The target is a cupin domain-containing protein from Actinomycetota: MKSVNLGDVAAGECAAAADHPQGRTTRRVHGADGQAIRQVLVTLRDGGALADHENPGDASLLVLRGRVRVEAGDDVWEGGEGDFLVIPDRRHNLRARGDAAVLLSFARVRPAPVGPEGA

The starting design is a 94-residue minibinder: SLNISPEVRKEAREFLEFVRKKIEENKEELTKEPTEKRVRRFVRSVIEEKRKELPAFFKSELFKEYNTEEDLVDIIRNLGPEALPDYIESAINQ

The site spans several target strands and nearby loops. Val40, Pro56, Leu104 and Phe106 form a nonpolar patch, bordered by Arg24, Arg28, Arg38, Arg108 and the acidic Asp33. The binder meets it mainly with helices 4, 5 and 6. Every structure and binding effect here comes from computation, and none from measurement. Each mutant is compared with its parent, the best design up to that point.

The first mutant swaps Asn78 to Arg, Leu79 to Lys and Tyr87 to Phe. In the parent, Asn78 lies against target Pro56 and Phe106, Leu79 against Leu104 and Phe106, and Tyr87 against Thr26 and Arg28. The mutant is predicted to bind far worse. No reliable pose emerges, plausibly because positive charges now face a nonpolar patch ringed by arginines.

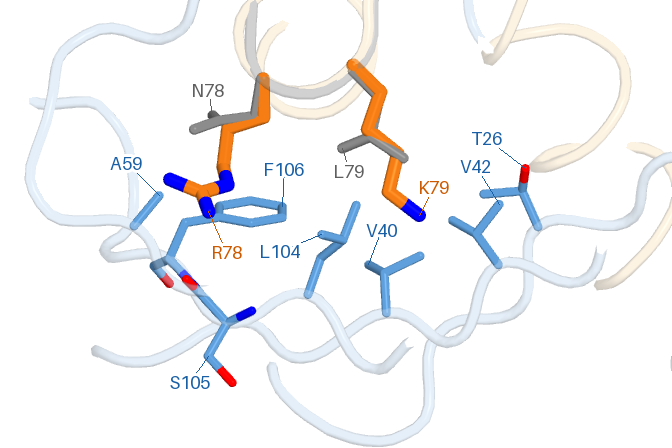
Asn78 to Arg and Leu79 to Lys, laid onto the parent's pose near target Leu104 and Phe106, with old side chains gray, new ones orange and target residues blue. Throughout, dashed lines are the polar contacts of just the one model drawn; a bond that most other predictions lack is treated as absent in the text.

Glu65 to Tyr and Tyr66 to Asp, in helix 4, come with Asn78 to Ile, over target Pro56 and Phe106. Glu65 hydrogen-bonds through its backbone to target Arg28, which Tyr66 grazes. The predicted effect is negative. Tyr65 keeps the backbone bond, but Asp66 has no lasting contact and Ile78 holds only Phe106. Losing Pro56 may contribute, though contacts also shift elsewhere.

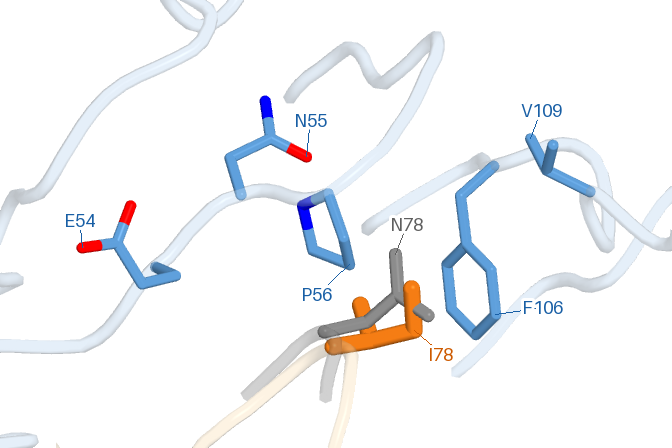
Asn78 to Ile, with target Pro56 and Phe106.

Lys32 to Gln alters a residue that brushes target Arg91, and Ser90 to Gly one that hydrogen-bonds to the backbone of target Thr26. The pair is predicted to weaken binding. The pose changes, with Gln32 free of the target and Gly90 just reaching Pro21 and Gln22. Glycine lacks the bonding hydroxyl and may also loosen helix 6.

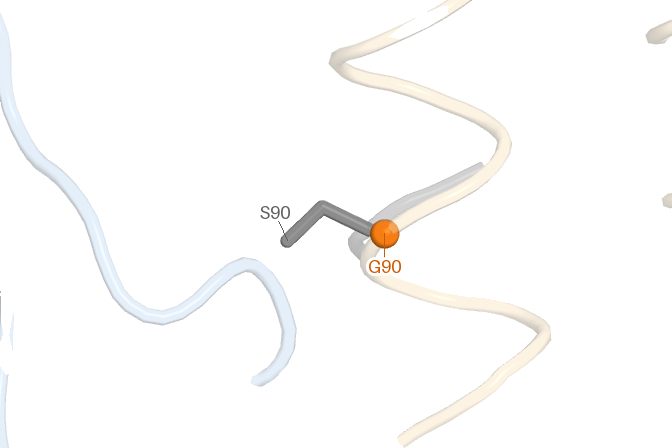
Ser90 to Gly, with the parent laid onto the mutant's pose.

The next mutant changes Glu65 to Leu, at the backbone bond to target Arg28, and Leu79 to Ser, over target Leu104 and Phe106. These swaps are predicted to be very damaging, and the binder cannot be placed with confidence. A small polar serine probably covers the nonpolar patch poorly.

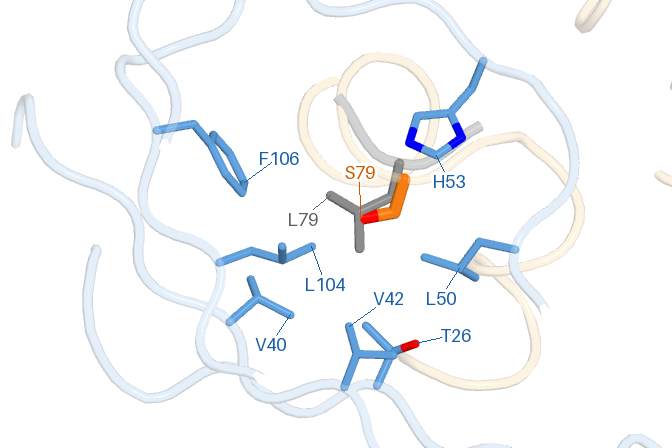
Leu79 to Ser, with target Val40, Leu104 and Phe106.

Lys64 to Asn accompanies Leu79 to His. Lys64 only skims target Asp33, while Leu79 rests on Leu104 and Phe106. Predicted binding is much weaker, with no dependable pose. Lysine, serine and histidine at position 79 have each come with other swaps, but together they suggest that this spot resists polar groups.

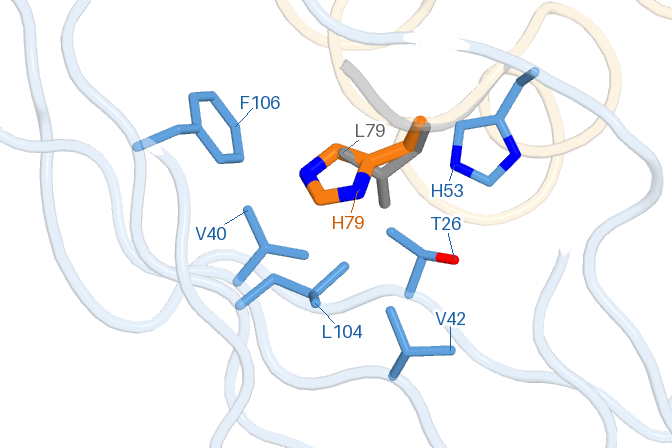
Leu79 to His, laid onto the parent's pose near target Leu104 and Phe106.

Helix 5 next takes Glu70 to Asp, Asp71 to Ile and Asn78 to Phe. Glu70 lightly touches target Arg38, Arg108 and Val109. Asp71 forms salt bridges with Arg28 and Arg38 but sits near Asp33, and Asn78 lies on Pro56 and Phe106. This mutant is predicted to bind far better and becomes the parent. Phe78 spreads across target Pro56, Gly57, Ala59 and Phe106, and its backbone bonds to His53. Ile71 rests against Asp33, which gains a hydrogen bond from binder Thr68. Asp70 pairs with Arg108, although it too is near Asp33. Fuller nonpolar burial and relief of repulsion at position 71 are likely reasons, but their shares cannot be separated.

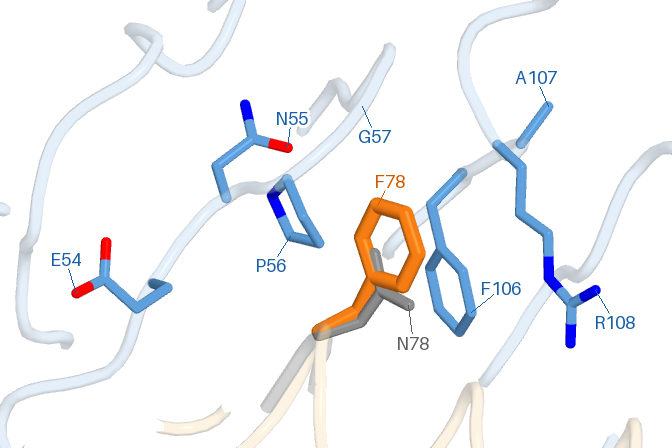
Asn78 to Phe, with target Pro56, Gly57 and Phe106.

In this parent Tyr66 leans on target Arg28 and Glu82 grazes Arg24. Swapping Tyr66 to Arg and Glu82 to Thr is predicted to weaken binding. Thr82 makes a backbone bond to Arg24, but Arg66 sets a positive charge beside Arg28, and that repulsion may outweigh the gain.

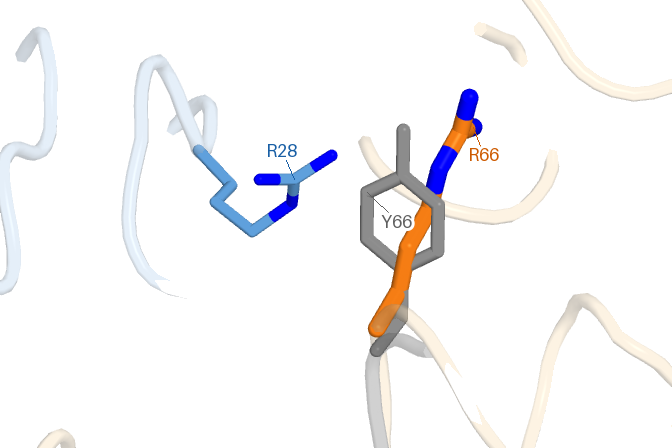
Tyr66 to Arg, with target Arg28.

Tyr66 to Lys, again beside target Arg28, is paired with Asp86 to Ser, at a salt bridge with target Arg24. The predicted effect is strongly negative, and the pose is uncertain. Adding a positive charge and removing a negative one probably both suit the arginine rim poorly.

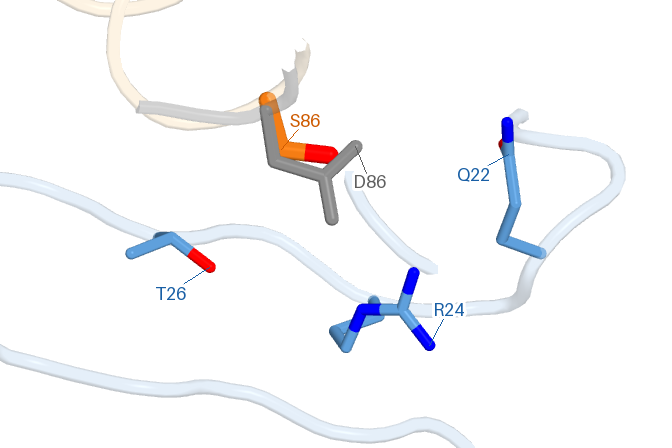
Asp86 to Ser, laid onto the parent's pose near target Arg24.

Val73 to Gln, Asp74 to Tyr and Tyr87 to His come together. Val73 has no regular partner, Asp74 bridges target Arg38 and Arg108, and Tyr87 covers Thr26 and Arg28. The mutant is predicted to bind much worse. There is no trustworthy pose to inspect, but tyrosine cannot replace the salt bridges, and histidine offers less packing surface.

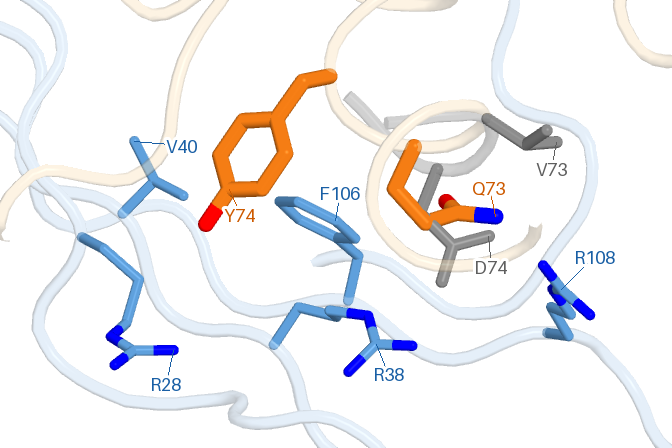
Asp74 to Tyr and Val73 to Gln, laid onto the parent's pose near target Arg38 and Arg108.

Asp86 to Trp replaces the partner of target Arg24, while Gln94 to Glu alters the terminal residue resting on Arg27. The combination is predicted to be very damaging. Trp86 lies against target His20 and Glu94 pairs with Arg28, which loses its bond to the backbone of binder Glu65. The new contacts apparently cannot repay that bond and the Arg24 salt bridge.

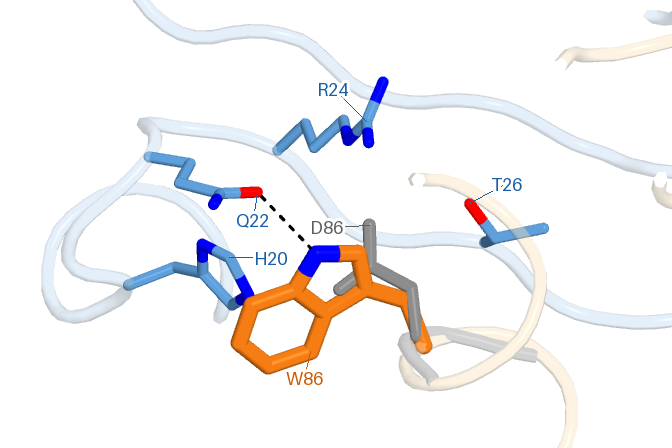
Asp86 to Trp, with target His20 and Arg24.

Phe78 to Tyr adds a hydroxyl to the ring over target Pro56 and Phe106, and Asp86 to Asn neutralizes the acid facing Arg24. Predicted binding falls sharply. Tyr78 keeps much of the packing and reaches Leu104, but binder Arg77 leaves Pro56 and binder Leu79 leaves Phe106. Asn86 touches Arg24 without a salt bridge. The missing charge, the disturbed packing or both could be responsible.

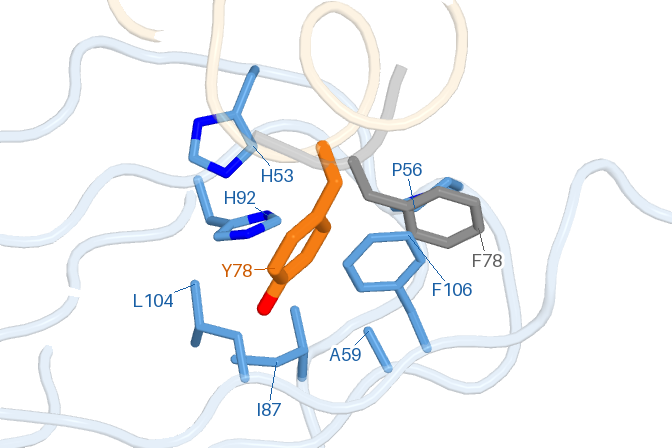
Phe78 to Tyr, with target His53, Pro56, Leu104 and Phe106.

Lys64 to His changes a residue now clear of the target, and Tyr87 to Trp enlarges the ring on target Thr26 and Arg28. The mutant is predicted to bind far worse. His64 stays clear, Trp87 contacts Arg28 and Val40, and binder Glu65 loses its backbone bond to Arg28. The bulkier ring may unsettle the arrangement around that arginine.

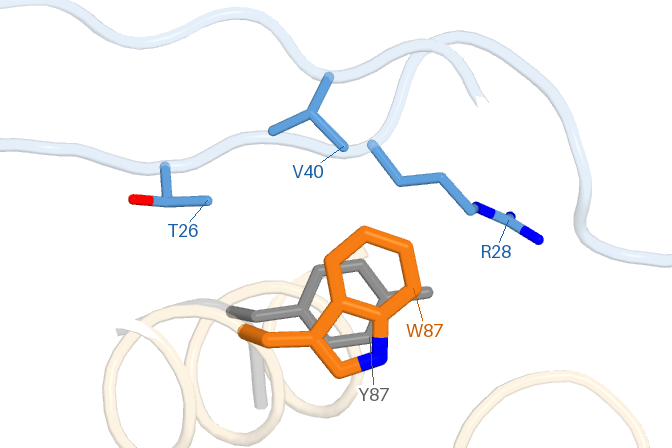
Tyr87 to Trp, with target Thr26, Arg28 and Val40.

Phe78 to Val, Leu79 to Ile and Asp86 to Ser involve the residues covering target Pro56, Leu104 and Phe106 and the acid paired with Arg24. The predicted effect is strongly negative, leaving no credible pose. Besides the loss of charge, beta-branched side chains may fit the patch and the helix less well.

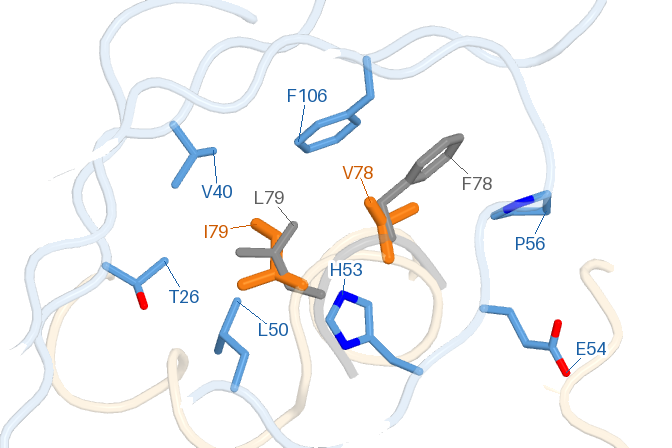
Phe78 to Val and Leu79 to Ile, laid onto the parent's pose near target Pro56 and Phe106.

Another mutant combines Arg40 to Gln, Ile71 to Lys and Tyr87 to Phe. Binder Arg40 has no persistent contact, Ile71 touches target Asp33, and Tyr87 lies on Thr26 and Arg28. The swaps are predicted to weaken binding greatly, and no pose is well supported. Lys71 might be repelled by target Arg28 and Arg38, although the lost tyrosine hydroxyl could also matter.

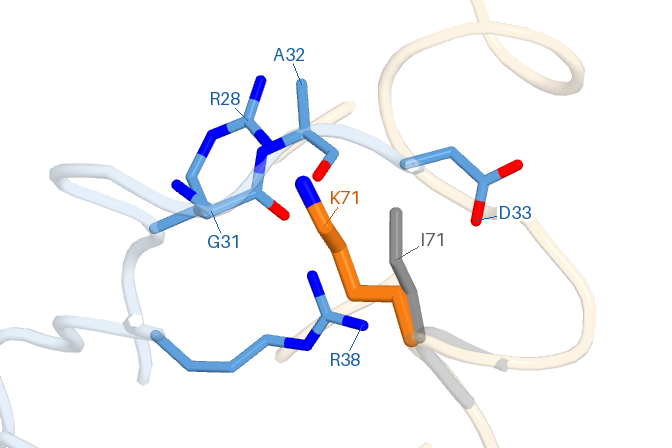
Ile71 to Lys, laid onto the parent's pose near target Arg28, Asp33 and Arg38.

Asp70 to Glu lengthens the acid that pairs with target Arg108 near Asp33, and Glu82 to Asn changes a residue just touching Arg24. The pair is predicted to be advantageous and is carried forward. Glu70 keeps the salt bridge, adds a backbone bond to Arg108 and no longer crowds Asp33, while the Asn82 backbone bonds to Arg24. Binder Phe78 trades Ala59 for Ala107 and Arg108. The longer acid may reach its partner with less repulsion.

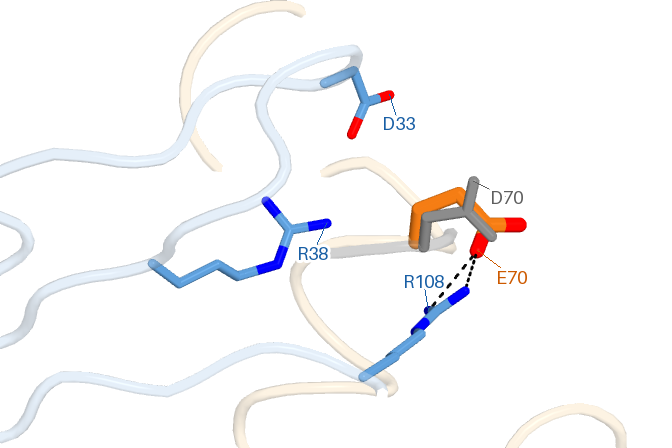
Asp70 to Glu, with target Asp33, Arg38 and Arg108.

Ile71 to Val, Leu79 to Val and Ser90 to Asp follow. Here Ile71 touches target Ala32, Leu79 covers Leu104 and Phe106, and Ser90 bonds to the Thr26 backbone and meets Arg27. The mutant is predicted to bind much worse. Val71 touches Asp33, and Val79 retains its partners and adds Leu50. Asp90 stays against Thr26 and Arg27, but loses the hydrogen bond and approaches target Glu13, making it a plausible cause.

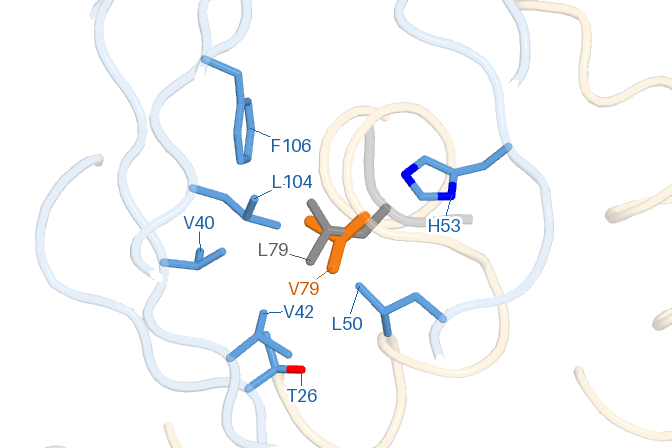
Leu79 to Val, with target Leu50, Leu104 and Phe106.

Ile47 to Phe changes a helix 2 residue outside the interface, and Asn82 to Glu restores the starting residue where the backbone bonds to target Arg24. This is predicted to strengthen binding, and the mutant becomes the parent. Phe47 remains off the target, Glu82 only brushes Arg24 and Ala51, and binder Tyr87 loses Thr26. These contacts do not explain the gain, which might arise within the binder's own fold.

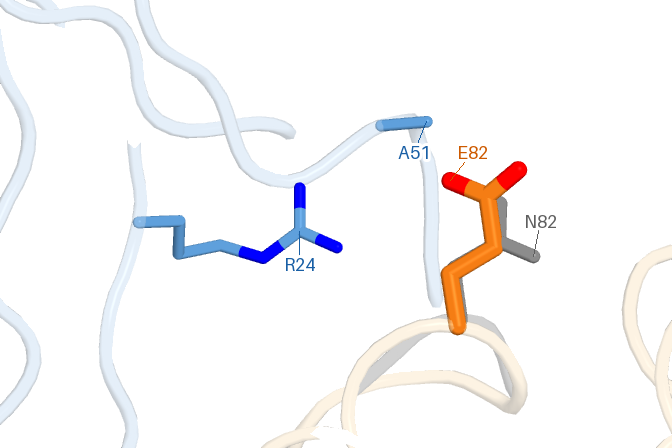
Asn82 to Glu, with target Arg24 and Ala51.

Glu70 to Trp, Asp74 to Glu and Glu89 to Tyr all replace acids. Glu70 pairs with target Arg108, Asp74 with Arg38 and Arg108, and Glu89 skims His20. The predicted effect is strongly negative. Trp70 bonds to Asp33 and lies against both arginines, Glu74 keeps its salt bridges, and Tyr89 makes no stable contact. The cost may lie in losing the Glu70 salt bridge and binder Thr68's bond to Asp33.

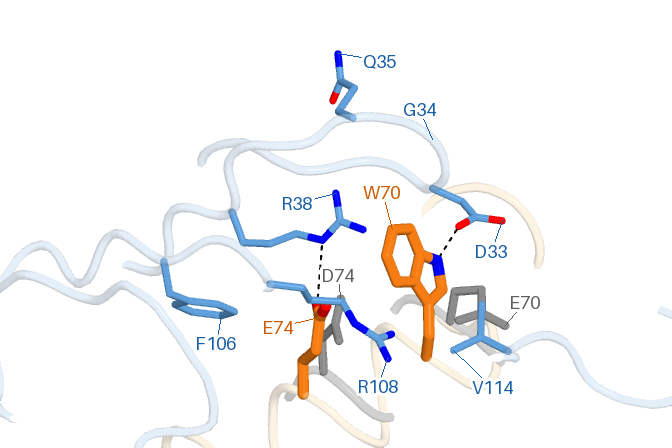
Glu70 to Trp and Asp74 to Glu, with target Asp33, Arg38 and Arg108.

Glu65 to Pro and Tyr66 to Ala replace partners of target Arg28, while Arg77 to Leu replaces one of Pro56. Together they are predicted to be very damaging. Pro65 and Ala66 lose touch with the target, and Leu77 only grazes Glu54, Pro56 and Arg108. Contacts gained by binder Glu36 and Asn67 seem not to compensate, and proline may also distort helix 4.

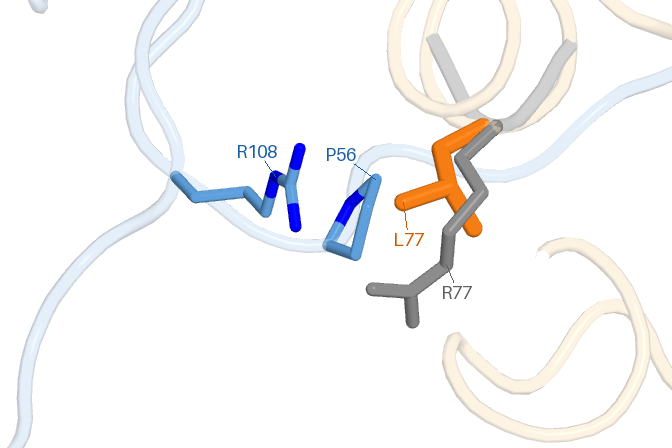
Arg77 to Leu, with target Pro56 and Arg108.

The best design overall is the mutant made by Ile47 to Phe and Asn82 to Glu: SLNISPEVRKEAREFLEFVRKKIEENKEELTKEPTEKRVRRFVRSVFEEKRKELPAFFKSELFKEYNTEEILVDIIRFLGPEALPDYIESAINQ

It is predicted to bind far better than the starting design, and its modelled interface is confident. Because positions 70 and 82 have returned to glutamate, its net swaps are Ile47 to Phe, Asp71 to Ile and Asn78 to Phe.

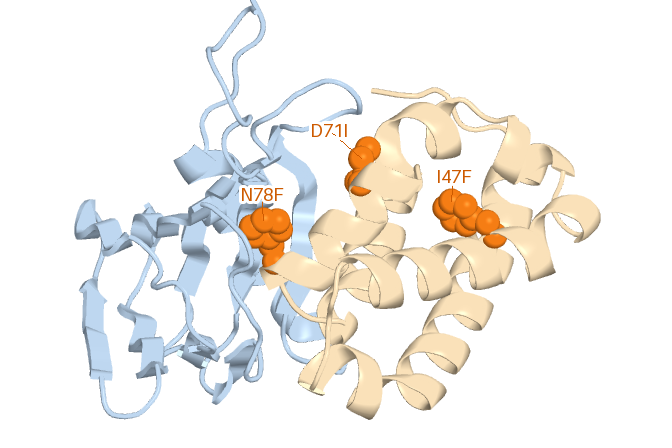
The final complex, with the target pale blue, the binder pale orange and side chains that differ from the start as orange spheres.

The predictions favor a binder with a nonpolar center and well-placed acids around it. At the center, binder Phe78 covers target Pro56 and Phe106, and Leu79 sits on Leu104. Around it, binder Glu65 pairs with target Arg28, Glu70 with Arg108, Asp74 with Arg38 and Arg108, and Asp86 with Arg24. Beside target Asp33 the preference is for neutral residues, Thr68 and Ile71. Binder Tyr66 and Tyr87 suit the flank of target Arg28, and Ser90 supplies a small hydrogen-bonding group for the Thr26 backbone.

Since every mutant carries several swaps, the preference at any single position is an inference. With that limit, the predictions favor avoiding polar or beta-branched residues at binder position 79, positive charge at 66 or 71, loss of the acid at 70, 74 or 86, other rings at 87, and glycine or aspartate at 90.